Client: The target is a bacterial cyanophycin synthase-like N-terminal domain-containing protein.

Target sequence: MPAKPTDHLPIIFSNPLFTLQIKQNHSDTSIKMVMLTNHLNTKTLPNTTKVLNNNLPKIYSHKCFNYLNAPFQREVKKTEIGHLFEHILLEYLSDLKKDPDEKFILEGKTKWDWQTDNVGIFHIKLNIGFSDEVIVYSALEKAISLLKIILKTNSKKAQILQKPQTLTS

Starting nanobody: EVQLLESGGGEVQPGGSLRLSCAASGFTFSSSQMSWYRQAPGKQREWVSVINSEGNTGYAESVKGRFTISRDNAKNTLYLQMSSLRAEDTAVYYCAKINEYDEDDAEYWGQGTLVTVKP

Modelled complex:
């Protein structure tokens, strides 16, 4: 889609943990995600599977195009945050756009190149555009909320129950 | 011990500018996530801006485009350049070292520096 004089202005979500810059065209949604925390990979996020199990259990069957098309269950404890956010967003979109008569296949891709961009910048692209804007923003709101919970590695109640306090942190 | 010492506050006219500084000691500043918060009289303390160790920055919607956070790791100093100041920016501004495990939360605070934008 060529740019138009009335192209949609980017929408920005901002919180202390990350920012999102959202641009949509007719067929696609592009998200620039900038991580503001040091947690760029789920390896440092012990609450990830608990939060996903409770909120988005179907996410584990998503296919990852990284290595041998493995199910997301294999990657979930060792994946980059941008990739995790893509899958969270895809699952919420799938829930909100459930229409048994539509055979639309929702797809996403996440790229990052920290030799070109600052460390912690992710680029996410989804094959869903303006016509589903309401659904996209509803899914974004849900995905942002869930990711904020996952990023709290020391949620006061859950972390206390799971791990003894470390004095080195 | 961790110390955070803010300076640069004062009185300013609407539309004016101020630069806040925070001298930090007692921890590895260059690897720390640092933030500015503010508290207006009778209100809850609110997040203003954050900068992580990679130099990525984030801003509250109310200050975006007007405030710029930066850091000088050689001087262990955090900065907040404030421009186009408005009456609603009147507050005590706090430098904060962000908690490594709960990055919505600060683990150490400075004593604050007062910014007053005259009506």
């Amino acid at each position: 889609m060529p740019a138009k004089p009335t192209d949609h202005l980017p929408i920005i979500f901002s919180n202390p943990l990350f920012t999102l810059q959202i641009k949509q065209n007719h067929s696609d949604t592009s998200i620039k995600m900038v991580m503001l925390t040091n947690h760029l990979n789920t390896k440092t996020l012990p609450n990830t599977t608990k939060v996903l199990n409770n909120n988005l259990p179907k996410i584990y069957s998503h296919k990852c195009f990284n290595y041998l098309n493995a199910p997301f269950q294999r990657e979930v404890k060792k994946t980059e945050i941008g990739h995790l956010f893509e899958h969270i967003l895809l699952e919420y979109l799938s829930d909100l756009k459930k229409d048994p008569d539509e055979k639309f296949i929702l797809e996403g891709k996440t790229k990052w190149d920290w030799q070109t961009d600052n460390v912690g910048i992710f680029h996410i692209k989804l094959n869903i555009g303006f016509s589903d804007e309401v659904i996209v923003y509803s899914a974004l709101e849900k995905a942002i909320s869930l990711l904020k919970i996952i990023l709290k590695t020391n949620s006061k109640k859950a972390q206390i129950l799971q791990k003894p306090q470390t004095l080195t942190s | 011990e961790v110390q955070l010492l803010e300076s640069g506050g004062g009185e300013v006219q609407p539309g004016g500018s101020l630069r806040l500084s925070c001298a930090a000691s007692g921890f590895t500043f260059s690897s720390s996530q640092m933030s500015w918060y503010r508290q207006a009289p009778g209100k809850q303390r609110e997040w203003v801006s954050v900068i992580n160790s990679e130099g990525n920055t984030g801003y509250a919607e109310s200050v975006k485009g007007r405030f710029t956070i930066s850091r000088d790791n050689a001087k262990n100093t955090l900065y907040l350049q404030m421009s186009s100041l408005r009456a609603e920016d009147t507050a005590v501004y706090y430098c904060a070292k962000i908690n490594e495990y709960d990055e919505d939360d600060a683990e150490y605070w400075g004593q604050g520096t007062l910014v007053t934008v005259k009506p």

Consultant: Every structure and binding verdict here comes from computation, not from experiment.

Client: Numbering sequentially along each chain, what does Asn52Glu in the binder's CDR2 do?

Consultant: The predicted effect is strongly negative. Asn52 hydrogen-bonds to the backbone of target Met35, and with glutamate the binder cannot be placed reliably. A longer, charged side chain probably suits that backbone poorly. The starting design remains the parent sequence.

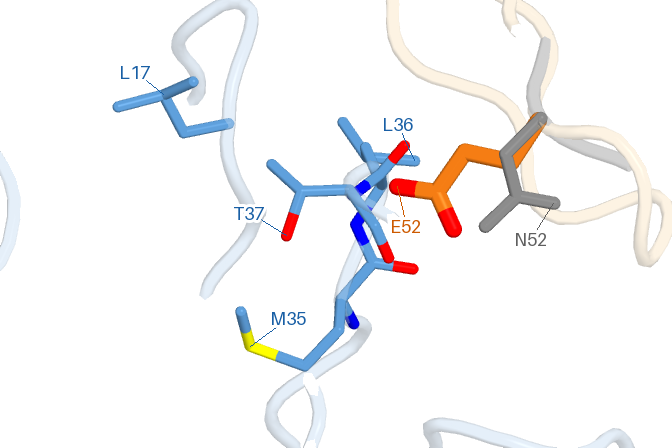
Asn52Glu is overlaid on the parent pose near target Met35, with the old side chain gray, the new one orange and target residues blue. Each close-up shows one of several predicted models, with close polar atoms joined by dashes; some don't hold up in repeat predictions, and the text doesn't count them.

Client: What about Glu54Tyr in CDR2 with Glu100Gln in CDR3?

Consultant: Together they have a large positive predicted effect, and both enter the parent sequence. Glu54 rested against target Val119; tyrosine also reaches target Asn38 and Leu40 and bonds to the Asn38 backbone. Binder position 100 only grazes target His39 either way. The binder shifts, losing a bond to target Ser14 while its Ser31, Asn52 and Ser53 gain bonds to target Thr37 or Asn38. The ring plausibly covers this partly hydrophobic patch better, though neither mutation is isolated.

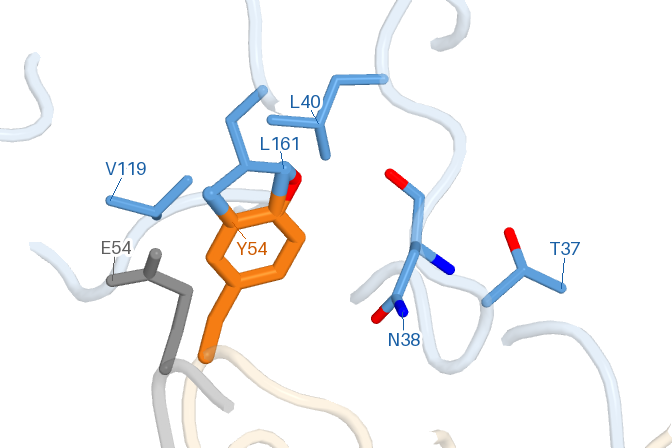
Glu54Tyr is shown with target Asn38, Leu40 and Val119.

Client: How do Asn56Val in CDR2 and Tyr101Asp in CDR3 fare?

Consultant: The prediction is sharply negative, with no dependable binding arrangement. Asn56 bonded to the backbone of target Met35 and Val119, which valine's side chain cannot do, and Tyr101 lay against target Asn154 and Lys156. Either loss could matter.

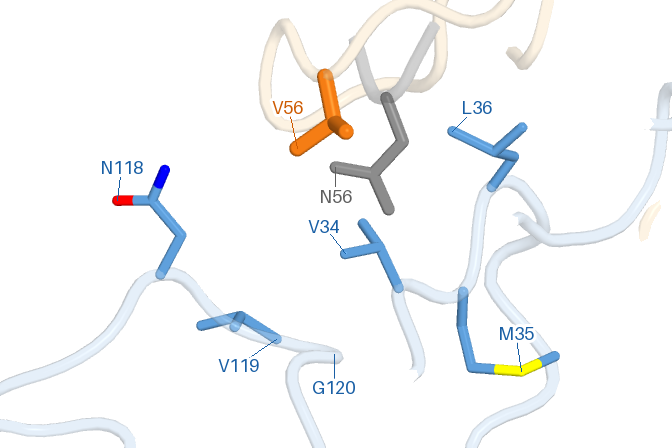
Asn56Val appears beside target Val34, Met35 and Val119.

Client: And Gln100Lys?

Consultant: The predicted effect is neutral, so Gln100 stays. The pose moves and a faint contact with target His39 becomes a hydrogen bond, but through the binder's backbone, which needs no lysine.

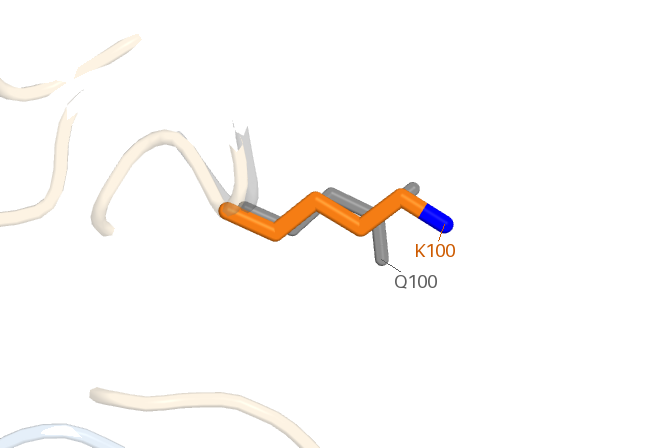
Gln100Lys is shown with the old binder overlaid on the new pose.

Client: What happens with Asn52Thr and Gly58Phe, both in CDR2?

Consultant: This round is predicted to be strongly negative, and no trustworthy pose emerges. Asn52 bonded to the backbone of target Met35 and Thr37, while Gly58 just brushed target Leu36. Threonine may lack the reach, and phenylalanine may not fit.

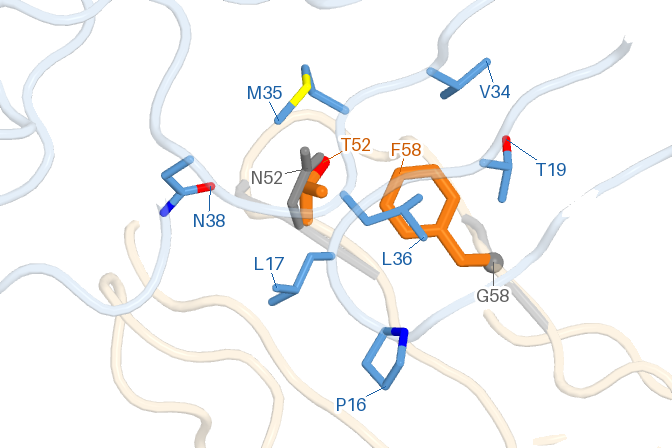
Asn52Thr and Gly58Phe are overlaid on the parent pose near target Pro16, Met35 and Leu36.

Client: Suppose Asn52Leu comes with Tyr54Gln?

Consultant: The pair has a large negative predicted effect. Leucine still contacts target Leu36 and Thr37 but cannot make asparagine's hydrogen bonds. Glutamine trades the ring's contacts for a bond to the backbone of target Val119. The binder shifts, and its Ser31 and Ser53 lose their bonds to target Asn38.

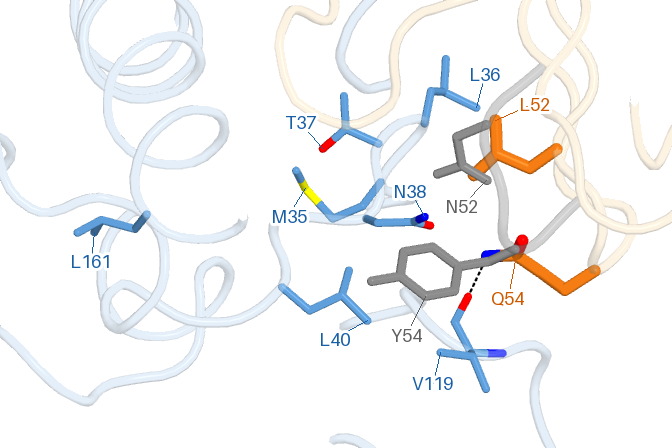
Asn52Leu and Tyr54Gln are drawn with target Leu36, Thr37, Asn38 and Val119.

Client: What does Tyr54Phe do alone?

Consultant: Essentially no change is predicted, and the parent sequence keeps tyrosine. Phenylalanine loses the bond to target Asn38 but still covers that residue, Leu40 and Val119, while binder Tyr101 gains backbone bonds to target Thr153 and Asn154. The ring seems to matter more than its hydroxyl.

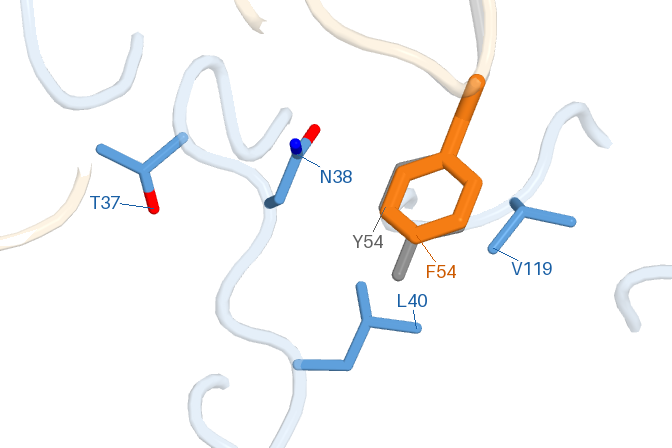
Tyr54Phe is shown near target Asn38, Leu40 and Val119, with the old binder overlaid on the new pose.

Client: And Glu103Asp in CDR3?

Consultant: Its predicted effect is neutral, so it is not kept. Glutamate skims target His39, and aspartate skims target Leu17 and Lys152. Neither acid has a firm partner.

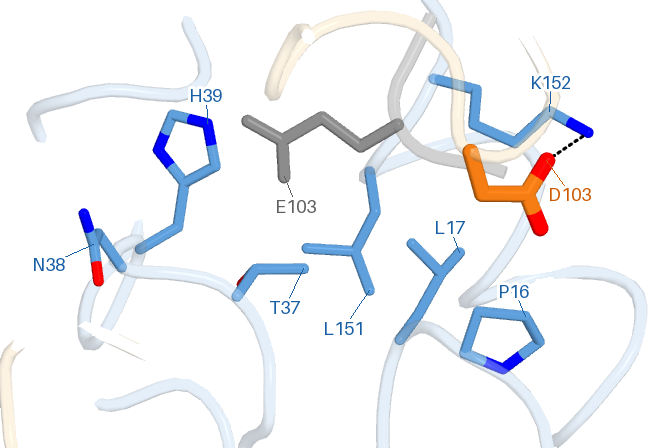
Glu103Asp appears with target Leu17, His39 and Lys152.

Client: What about Glu103Gly?

Consultant: The predicted effect is positive, and Gly103 joins the parent sequence. Glycine makes only glancing contacts with target Pro16, Leu17, Thr37 and Leu151, but the pose adjusts and binder Asp102 meets target Lys152. Removing an unpartnered acid may let the loop settle beside this mostly nonpolar surface.

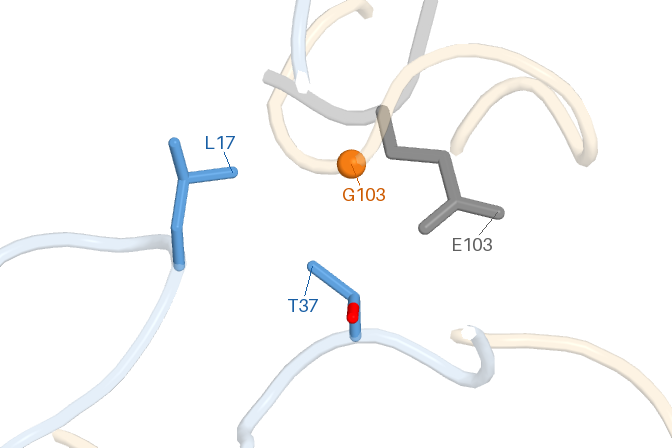
Glu103Gly is shown near target Leu17 and Thr37, with the old binder overlaid on the new pose.

Client: How does Asn52Ser do with Asn99Phe in CDR3?

Consultant: They come out strongly negative in the prediction. Serine keeps contact with target Leu36 but loses the backbone bonds to target Met35 and Thr37, perhaps because it is too short. Asn99 had no stable contact, whereas phenylalanine meets target Ala158 in a shifted pose. Their separate effects are unknown.

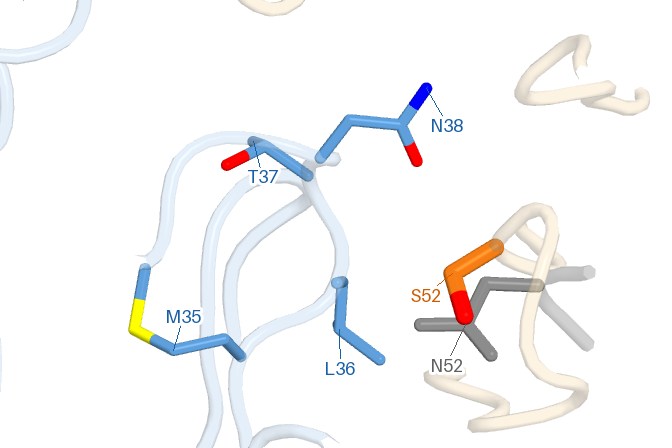
Asn52Ser is drawn beside target Met35, Leu36 and Thr37.

Client: And Tyr54Gly with Asn56Ser?

Consultant: A large negative effect is predicted, with no credible placement of the binder. Glycine removes the ring covering target Asn38, Leu40 and Val119, and serine may fall short of Asn56's bonding partners, target Met35, Asn118 and Val119.

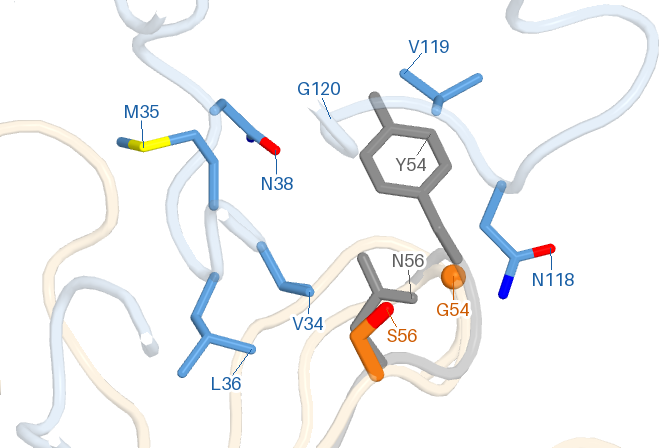
Tyr54Gly and Asn56Ser appear with target Met35, Asn38, Asn118 and Val119.

Client: What follows from Gln33Val in CDR1 together with Tyr54Phe?

Consultant: Their predicted effect is positive, and both pass into the parent sequence. Gln33 bonded to the backbone of target Leu36 and Asn38; valine instead nestles against target Thr37 and Asn38. Phenylalanine keeps the ring contacts without tyrosine's hydrogen bonds, and some packing against target Lys152 is lost. Since Tyr54Phe alone was neutral earlier, valine's compact fit may be responsible, but that comparison used a different parent sequence.

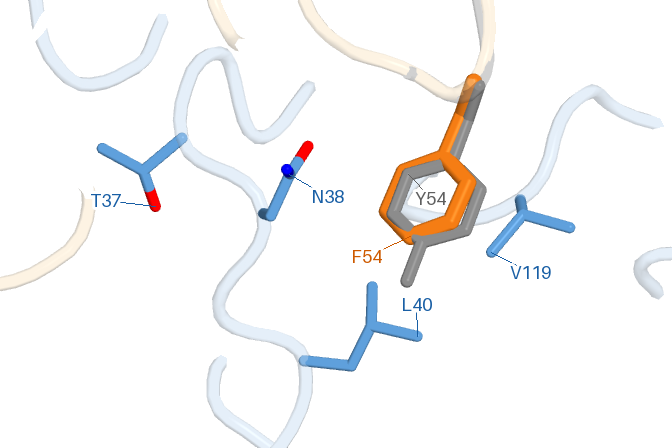
Tyr54Phe is drawn with target Thr37, Asn38, Leu40 and Val119.

Client: What does Asn52Thr do by itself?

Consultant: It has a strongly negative predicted effect. Threonine still touches target Leu36, but the backbone bonds to target Met35 and Thr37 vanish, and binder Val33 and Ser53 lose contacts too. Asparagine's amide, which both donates and accepts hydrogen bonds, appears to anchor its neighbours as well.

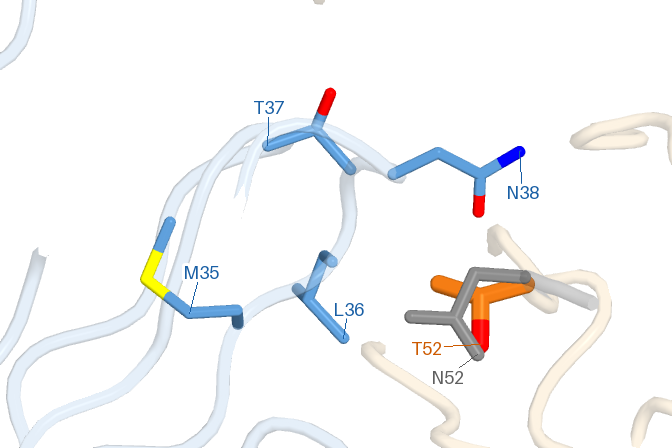
Asn52Thr is shown beside target Met35, Leu36 and Thr37.

Client: How about Asn56Ser with Gly103Asp?

Consultant: The prediction is negative. Serine only brushes target Met35, Asn118 and Val119, where asparagine made hydrogen bonds. Aspartate reaches target Ser155, while binder Asp104 leaves target Pro16. Both the lost bonds and the restored acid could contribute.

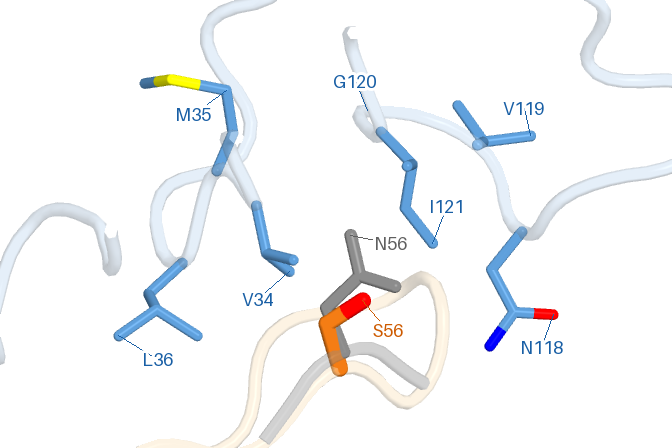
Asn56Ser appears among target Val34, Met35, Asn118 and Val119.

Client: And Phe54Arg with Gly58Leu?

Consultant: The predicted effect is heavily negative, leaving no reliable pose. Arginine puts a flexible, charged chain where the ring met target Leu40 and Val119, and leucine adds bulk near target Leu36. Either might disrupt the fit.

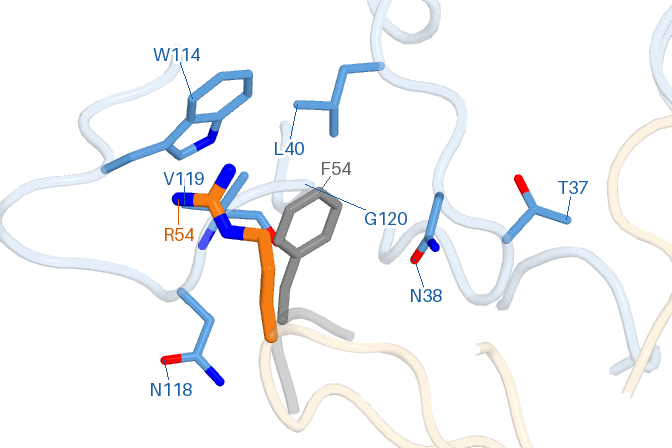
Phe54Arg is overlaid on the parent pose near target Asn38, Leu40 and Val119.

Client: What about Ser53Gly in CDR2?

Consultant: The prediction hardly moves, and Ser53 stays. The side-chain bond to target Asn38 goes, but the bond from the binder's backbone survives, suggesting that the hydroxyl is dispensable.

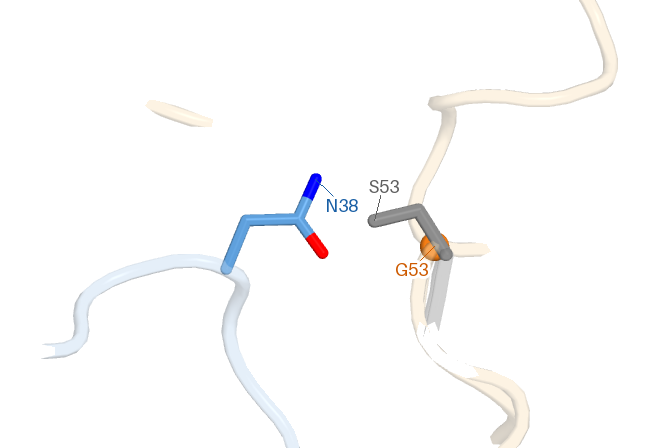
Ser53Gly is shown with target Asn38.

Client: How do Gly58Ile and Gln100Ser fare?

Consultant: Their predicted effect is large and negative. Isoleucine contacts target Ser14, Thr19 and Leu36, and the backbone bond from binder position 100 moves from target His39 to Asn38. The pose shifts, costing binder Val33 and Trp47 contacts. Bulk replacing Gly58 may wedge the surfaces apart.

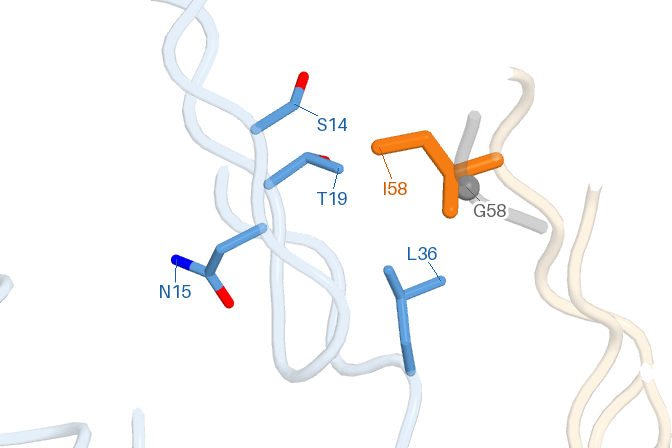
Gly58Ile is drawn with target Ser14, Thr19 and Leu36.

Client: And Gly58Arg with Asp102Asn in CDR3?

Consultant: This round is strongly negative in the prediction. Arginine reaches target Ser14, Asn15, Thr19 and Leu36, even bonding to the Asn15 backbone, but the binder moves and its framework Trp47 loses target Asn15 and Pro16. Asp102's contact with target Ser155 gives way to a faint one with Lys152. The new contacts seem to displace more useful ones, though neither mutation is isolated.

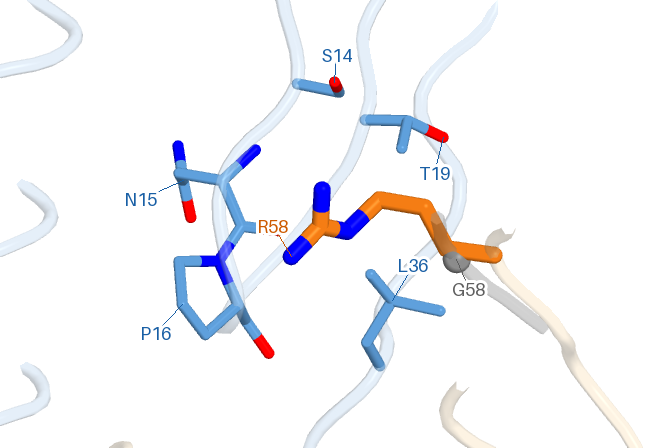
Gly58Arg appears with target Ser14, Asn15, Pro16, Thr19 and Leu36.

Client: Which design is best overall?

Consultant: The one carrying Gln33Val, Glu54Phe, Glu100Gln and Glu103Gly. Its predicted binding is far better than the start's, and its interface is modelled with confidence.

Its sequence is: EVQLLESGGGEVQPGGSLRLSCAASGFTFSSSVMSWYRQAPGKQREWVSVINSFGNTGYAESVKGRFTISRDNAKNTLYLQMSSLRAEDTAVYYCAKINQYDGDDAEYWGQGTLVTVKP

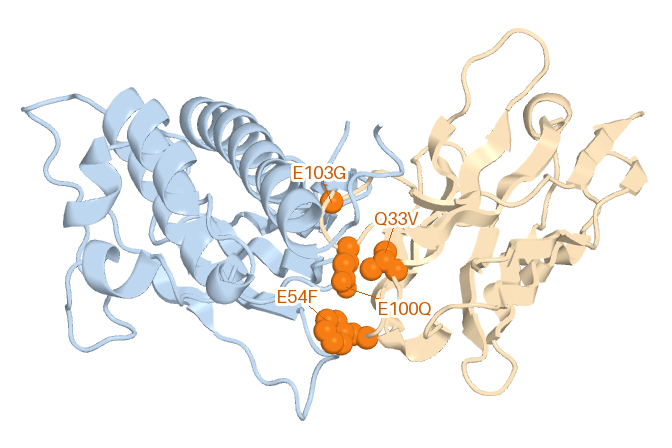
The whole complex shows the target in pale blue and the binder in pale orange, with side chains that differ from the start as orange spheres.

Client: What does this target want from a binder?

Consultant: The predictions favor a CDR2 that hydrogen-bonds to exposed target backbone through short amides: binder Asn52 to target Met35 and Thr37, and binder Asn56 to target Met35 and Val119. The case for Asn52 is firmest, because single mutations isolate it. They also favor an aromatic ring at binder position 54, tyrosine or phenylalanine, over target Asn38, Leu40 and Val119.

Around that core, the preferred design sets compact Val33 against target Thr37 and Asn38, Trp47 against target Asn15 and Pro16, and Asp104 in a salt bridge with target Lys152. Binder position 53 tolerates glycine and position 100 lysine, probably because they can bond through their backbones.

In the binder, the predictions argue against replacing either asparagine, removing the ring, or choosing an acid over glycine at 103. They also favor keeping Gly58, since every bulky replacement fares far worse, although always alongside another mutation.